The target is a NUDIX domain-containing protein from Carnobacteriaceae.

Target sequence: MNVILTNMCMIQDTYTKQVLVQNRVKTWTGLAFPGGHVEPFESMHDSVVREVKEETGLDISDVVLCGVKDYVDKKGNLQVVLCYKTSSFSGELVQNEQEGQVSWMNLEHLTLENTPRGFLDMLPLFLSKKTECHYTLNGEHILY

Starting nanobody (both chains are numbered sequentially): EVQLVESGGGLVQAGGSLRLSCVASGITLSTNAKAWYRQPPGNERDWVATIVDDVTLYADSVKGRFTVSRDNAKNTLYLQMNSLEPEDTATYYCWDSRFDIWGQGTLVTVSS

Predicted starting complex, target first:
């Protein structure tokens, strides 16, 4: 069984209370937090910093690992999504047309219609005390 | 058979309150995302509130007036609606993300 490590980061502007979202256009389509794959020989921390820079143009710091989502995909790989959050960022947004446009938005404008399937089920990892979201083969999201 | 059944609608004066219930059968309500929507007469269905475990989100038009909650022992999702306005007149629906199912709706009419 292969293990695939990915990440995403909730970046919040403490002044406006908005979060940075990306309108993902490839496989997991809809509004979600920026992120990507962990590459060989980089730390999990450096990976999320690099992915945010590549996809949004922002430099982030004080990044906190706040949870994980885990599931076995249809190919039998163990998917582990490392969930990070920060309010420390600098620079200007740069649009990434290939990965999807990025924008600031009110967290409460994230709906079941505009987010990828399963994304809203992860929100307690970023906003509350739960630290694991396990997605089962029968479609259940279990929080620990 | 998996069903969601809304109840608690009715006619209420502006400024009044109602509590809507959504009772699940054939499934146990879980921590999965659940939502309330409403459809005003002659208009499209609008999002009202979402609950995921202990996280709640509200549409700007209802924030501070409406509260979504869940009672696992009764297998029921609630929407407490306070300070009702005529613009809140709609059929209210509950939704559960795990099975992507809707209830049949309950009508709320707010008179001026």
């Amino acid at each position: 069984m292969n293990v695939i490590l990915t990440n995403m980061c909730m970046i919040q502007d403490t002044y406006t209370k908005q979060v940075l979202v990306q309108n993902r256009v490839k496989t997991w389509t809809g509004l979600a937090f920026p992120g990507g794959h962990v590459e060989p020989f980089e730390s999990m921390h450096d990976s999320v910093v690099r992915e945010v820079k590549e996809e949004t143009g922002l430099d982030i710091s004080d990044v906190v690992l706040c949870g994980v989502k885990d599931y076995v995909d249809k190919k039998g790989n163990l998917q582990v999504v490392l969930c990070y959050k920060t309010s420390s960022f600098s620079g200007e947004l740069v649009q990434n047309e290939q990965e999807g446009q990025v924008s600031w938005m009110n967290l409460e404008h994230l709906t079941l219609e505009n987010t990828p399937r399963g994304f809203l089920d992860m929100l307690p990892l970023f906003l509350s005390k739960k630290t694991e979201c396990h997605y089962t083969l029968n479609g259940e999201h279990i929080l620990y | 058979e998996v069903q969601l059944v809304e109840s608690g609608g009715g006619l209420v004066q502006a400024g009044g309150s109602l509590r809507l219930s959504c009772v699940a059968s054939g499934i146990t309500l879980s921590t999965n995302a659940k939502a309330w929507y409403r459809q005003p007469p002659g208009n499209e269905r609008d999002w009202v509130a979402t609950i995921v475990d202990d996280v709640t989100l509200y549409a700007d038009s209802v924030k501070g007036r409406f509260t979504v909650s869940r009672d696992n022992a009764k297998n029921t999702l609630y929407l407490q609606m306070n300070s009702l306005e005529p613009e809140d007149t709609a059929t209210y629906y509950c939704w559960d993300s795990r099975f992507d199912i809707w209830g049949q709706g309950t009508l709320v009419t707010v008179s001026s």

All structures and binding effects described here are computed, not measured.

## Positions 52 and 57

What does V52L+L57Q do to the starting design? It gives a much poorer predicted binder. In CDR2, Val52 lies against the target's Leu120, Asp121 and Pro124, and Leu57 against its Glu108. The mutant cannot be placed reliably, so neither mutation can be singled out.

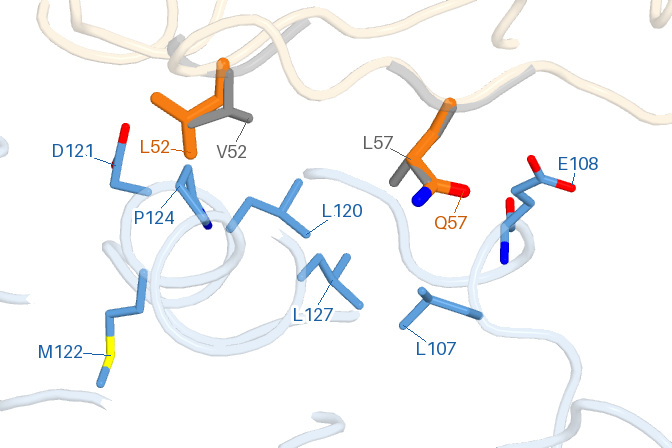
V52L+L57Q overlaid on the earlier pose near target Glu108, Leu120 and Pro124, with old side chains gray, new ones orange and target residues blue. Each close-up shows one of several predicted models, with close polar atoms joined by dashes; only those that persist from model to model count as bonds in the text.

## Position 54

How does D54L in CDR2 fare? Predicted binding is about unchanged. The hydrogen bond from Asp54 to target Ser128 goes, as does binder Asp53's salt bridge to target Lys130. New CDR1 contacts with target residues 139–141 may compensate.

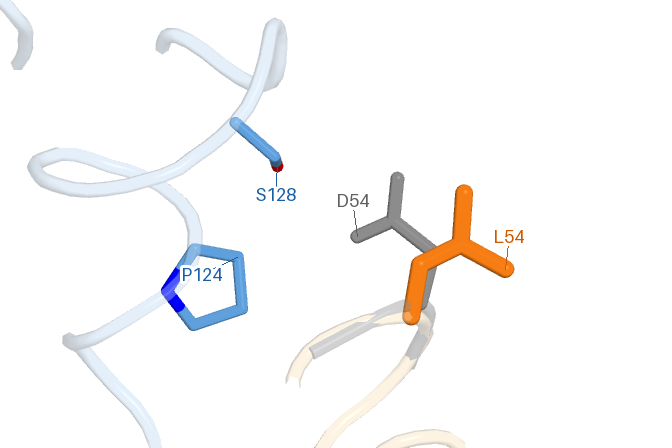
D54L beside target Pro124 and Ser128.

## Position 55

What about V55D, also in CDR2? This is a poorer predicted binder. Val55 rests on target Pro124 and Leu127, a nonpolar patch that probably disfavors a charge. Asp55 instead bonds to the backbone of target Lys129, the pose shifts, and binder Ala33 and Tyr37 lose their hydrogen bonds to target Asp121 and Glu113.

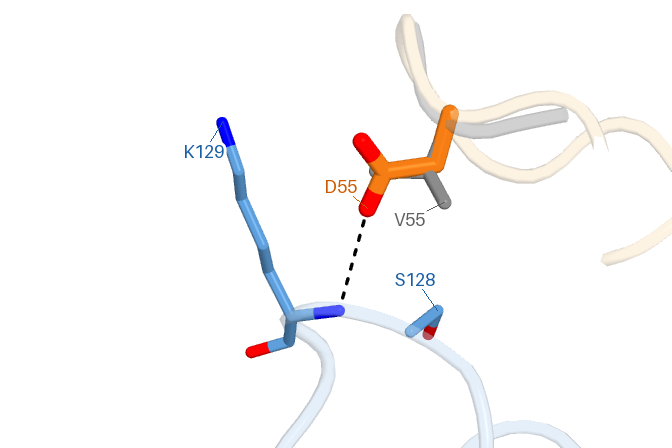
V55D near target Ser128 and Lys129, with the old binder overlaid on the new pose.

## Positions 52, 57 and 97

What comes of V52P+L57V+S97G? The result is a far poorer predicted binder, with no dependable pose. Two CDR2 contact residues change along with CDR3's Ser97, which only grazes target Arg117 and Asp121. Proline and glycine could disturb the loops, but the cause is unresolved.

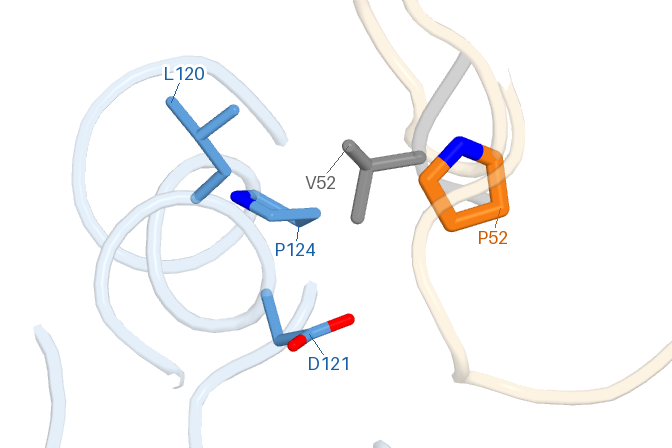
V52P overlaid on the earlier pose by target Leu120, Asp121 and Pro124.

## Position 58

Does removing a CDR2 hydroxyl with Y58F matter? Yes, the mutant is a better predicted binder and becomes the current lead. Either ring only brushes target Glu108, so local contacts do not explain the gain. Farther away, binder Ser30 and Asn32 now meet target Glu140, and Asn32 bonds to the backbone of target Gly139.

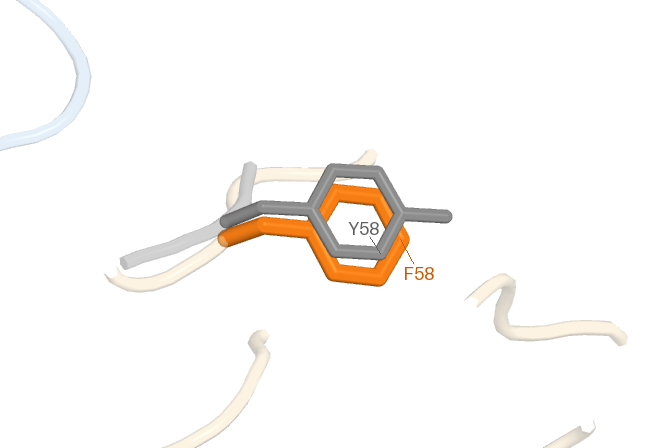
Y58F, with no target residue near enough to draw.

## Position 52

What happens with V52M alone? It makes a poorer predicted binder than the current lead. Methionine keeps valine's contacts with target Leu120 and Pro124 but loses Asp121. Although binder Thr50 gains contact with target Leu112, the longer side chain may fit awkwardly against the helix.

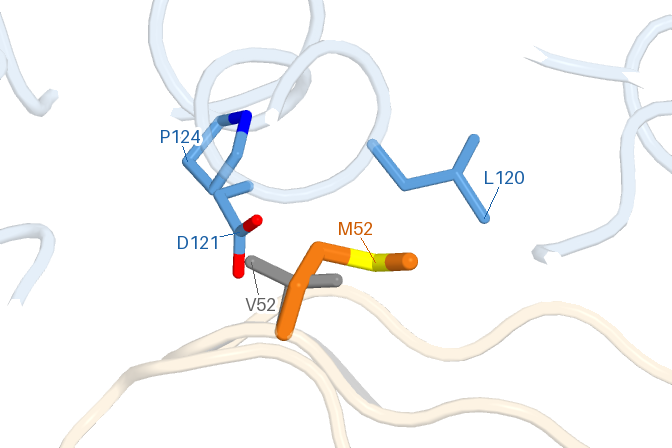
V52M against target Leu120, Asp121 and Pro124.

## Positions 32 and 98

How does the aromatic pair N32F+R98Y compare? It is a much poorer predicted binder. In CDR1, Asn32 hydrogen-bonds to the target backbone at Gly139 and His141, and to the His141 side chain. Phe32 packs widely there but retains only a bond through its own backbone. In CDR3, Tyr98 gives up arginine's salt bridge to target Glu140. Either polar loss could be responsible.

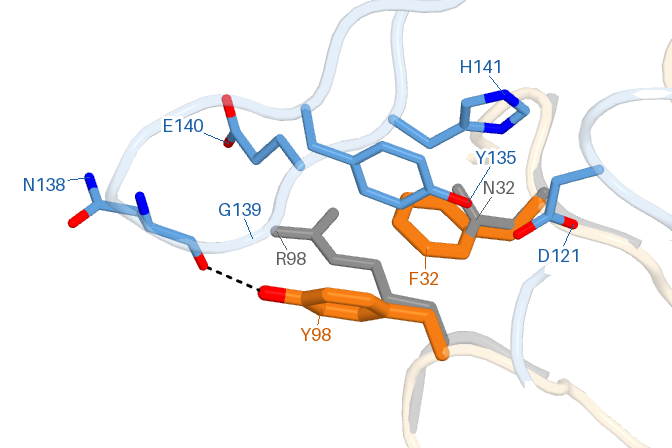
N32F+R98Y near target Tyr135 and Asn138 through His141.

## Positions 31 and 100

And what of T31N+D100E? This mutant is a far better predicted binder and takes over as the current lead. CDR3's Asp100 has no lasting contact, whereas the longer Glu100 forms a salt bridge with target Arg117. CDR1's Asn31 still touches target Leu143 but drops threonine's bond to the His141 backbone. The salt bridge is a plausible explanation, though neither mutation is tested alone.

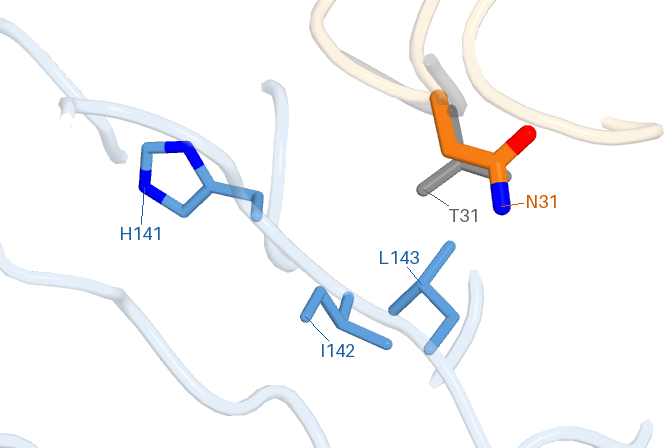
T31N beside target His141, Ile142 and Leu143.

## Positions 32, 52 and 54

Where does N32A+V52G+D54H lead? It yields a much poorer predicted binder, for which no trustworthy pose emerges. The mutations remove Asn32's hydrogen-bonding amide, Val52's packing surface and the Asp54 carboxylate that bonds to target Ser128. Their separate costs are unknown.

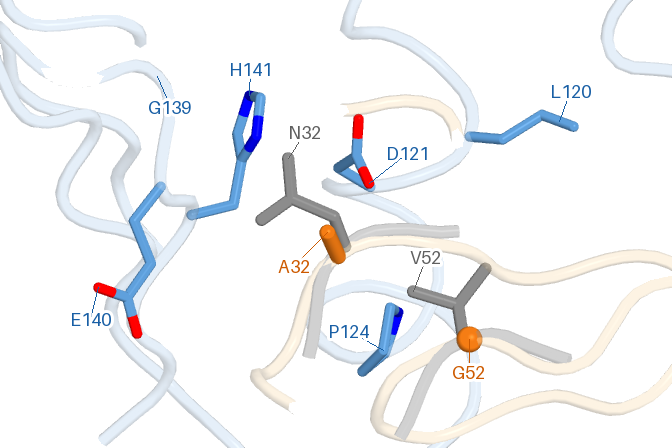
N32A+V52G overlaid on the earlier pose near target Leu120, Asp121, Pro124 and Gly139 through His141.

## Positions 31, 32 and 52

What is the effect of N31T+N32I+V52I? Again, the mutant is a far poorer predicted binder. Ile52 keeps valine's partners, but Thr31 loses target Leu143, and Ile32 merely rests on target Asp121 and His141 without asparagine's hydrogen bonds. Binder Arg98 also lets go of the target's Asn138 backbone.

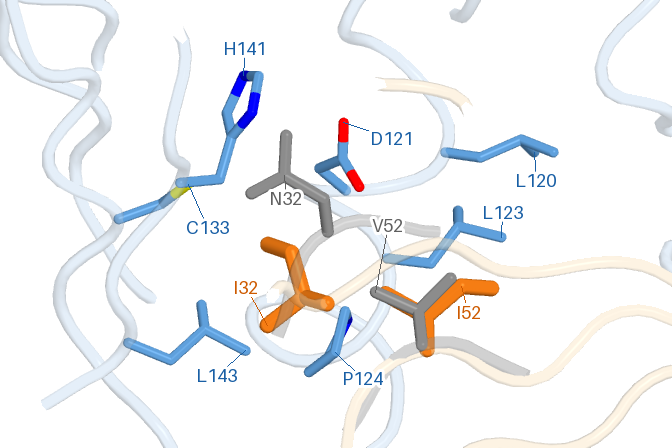
N32I+V52I among target Leu120, Asp121, Pro124 and His141.

## Positions 50, 58 and 97

How does T50F+F58Y+S97K turn out? It is a much poorer predicted binder, despite new contacts. CDR2's Phe50 packs against target Leu112 and Leu120, and Lys97 trades serine's contact with Leu112 for a salt bridge to target Asp121. However, Tyr58 loses the backbone bond Phe58 now makes to target Glu108, and CDR1 loses contacts with target Gly139 and Glu140. The additions may pull the binder off that strand.

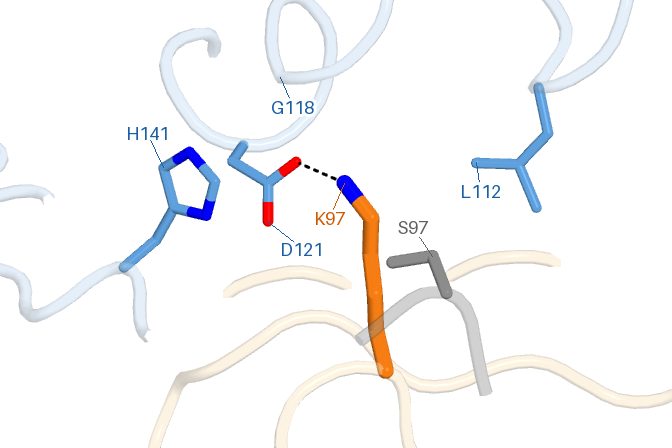
S97K near target Leu112, Gly118, Asp121 and His141.

## Position 32

What does N32I do by itself? It is enough to make a far poorer predicted binder. Isoleucine touches only target His141, and its side chain cannot hydrogen-bond. Binder Ser30, Val55 and Ser97 lose contacts too, suggesting that Asn32's amide helps seat the wider interface.

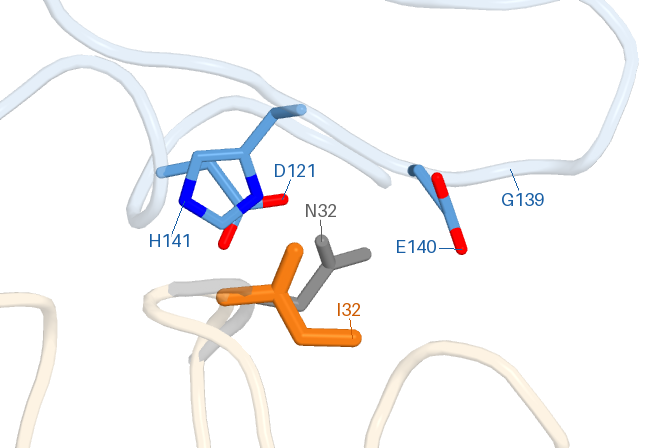
N32I near target Asp121 and Gly139 through His141.

## Position 55 again

What follows from V55Y? The outcome is a much poorer predicted binder that finds no reliable pose. In the current lead, Val55 nestles against target Leu123, Pro124 and Leu127. Tyrosine may be too bulky, and together with the aspartate result this points to a compact, nonpolar side chain.

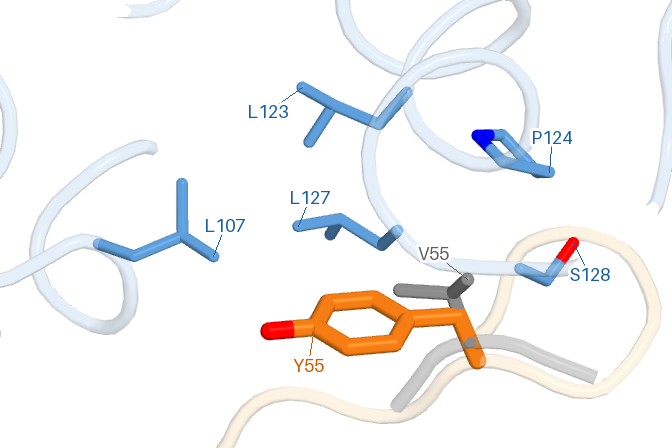
V55Y by target Leu107, Leu123, Pro124, Leu127 and Ser128.

## Positions 52, 53 and 97

How does V52A+D53Y+S97D perform? It is a better predicted binder and becomes the current lead. Ala52 largely withdraws from the target helix, while Tyr53 covers target Pro124, Lys130 and Leu143, replacing aspartate's salt bridge to Lys130 with a hydrogen bond. Asp97 keeps target Leu112 and adds a salt bridge and backbone bond to Arg117, though it sits near the like-charged target Asp121. The ring may make up for the smaller Ala52, but the gain belongs to the trio.

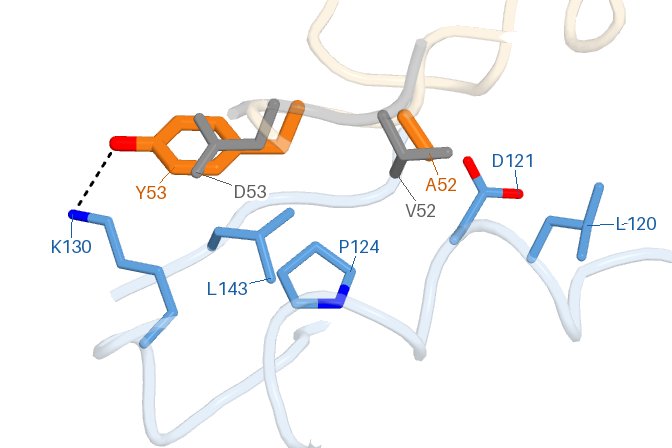
D53Y+V52A near target Leu120, Asp121, Pro124, Lys130 and Leu143.

## Positions 33 and 98

What does A33K+R98Y bring? It produces a far poorer predicted binder with no credible pose. CDR1's Ala33 bonds through its backbone to target Asp121, where lysine may lack room. Tyrosine also cannot reproduce Arg98's salt bridge to target Glu140. Either change could account for the decline.

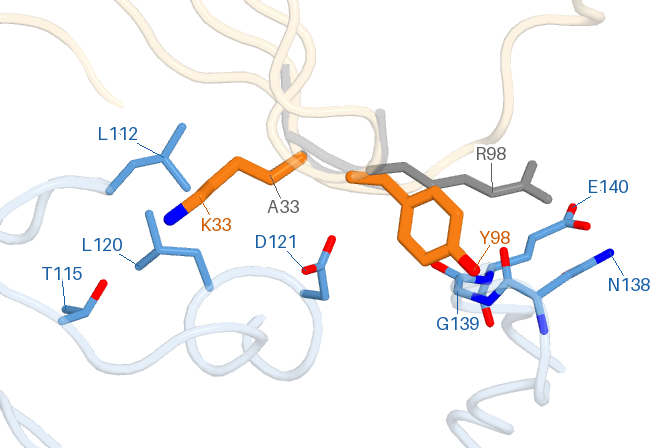
R98Y+A33K overlaid on the earlier pose near target Leu120, Asp121 and Asn138 through Glu140.

## What this target favors

Which design comes out best? The one carrying T31N+V52A+D53Y+Y58F+S97D+D100E is a far better predicted binder than the start, with a confidently modelled interface.

Its sequence: EVQLVESGGGLVQAGGSLRLSCVASGITLSNNAKAWYRQPPGNERDWVATIAYDVTLFADSVKGRFTVSRDNAKNTLYLQMNSLEPEDTATYYCWDDRFEIWGQGTLVTVSS

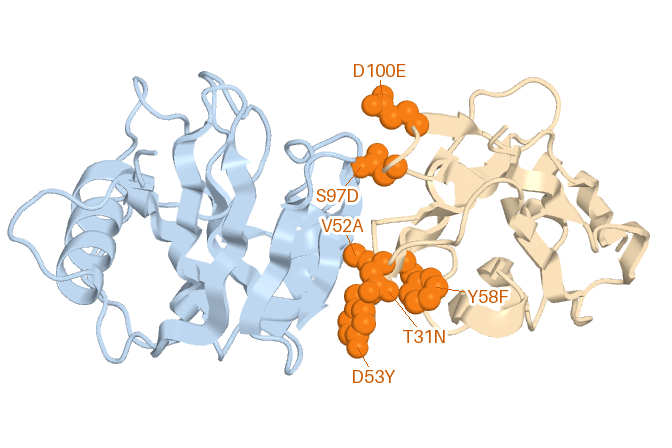
The final complex, with the target pale blue, the binder pale orange and the changed side chains as orange spheres.

What, then, does the target want? The predictions most clearly favor Asn32, hydrogen-bonded to the target's Gly139–His141 strand, and a compact hydrophobic residue such as Val55 on its Leu123, Pro124 and Leu127. Phenylalanine is preferred to tyrosine at binder position 58, for unclear reasons.

With support only from combined mutations, they also favor acidic binder residues at 97 and 100 facing target Arg117, Arg98 opposite target Glu140, and a small residue at 52 beside Tyr53. Ala33's backbone bond and the framework contacts of Tyr37, Trp47, Asp60 and Lys63 with target residues 108–113 complete the core of the interface, although those framework positions are never varied. Binder position 54 tolerates leucine.

The predictions argue against hydrophobic replacements at binder position 32, aspartate or tyrosine at 55, and methionine at 52. Above all, they disfavor gaining new contacts at the expense of the hydrogen bonds along the target's strand.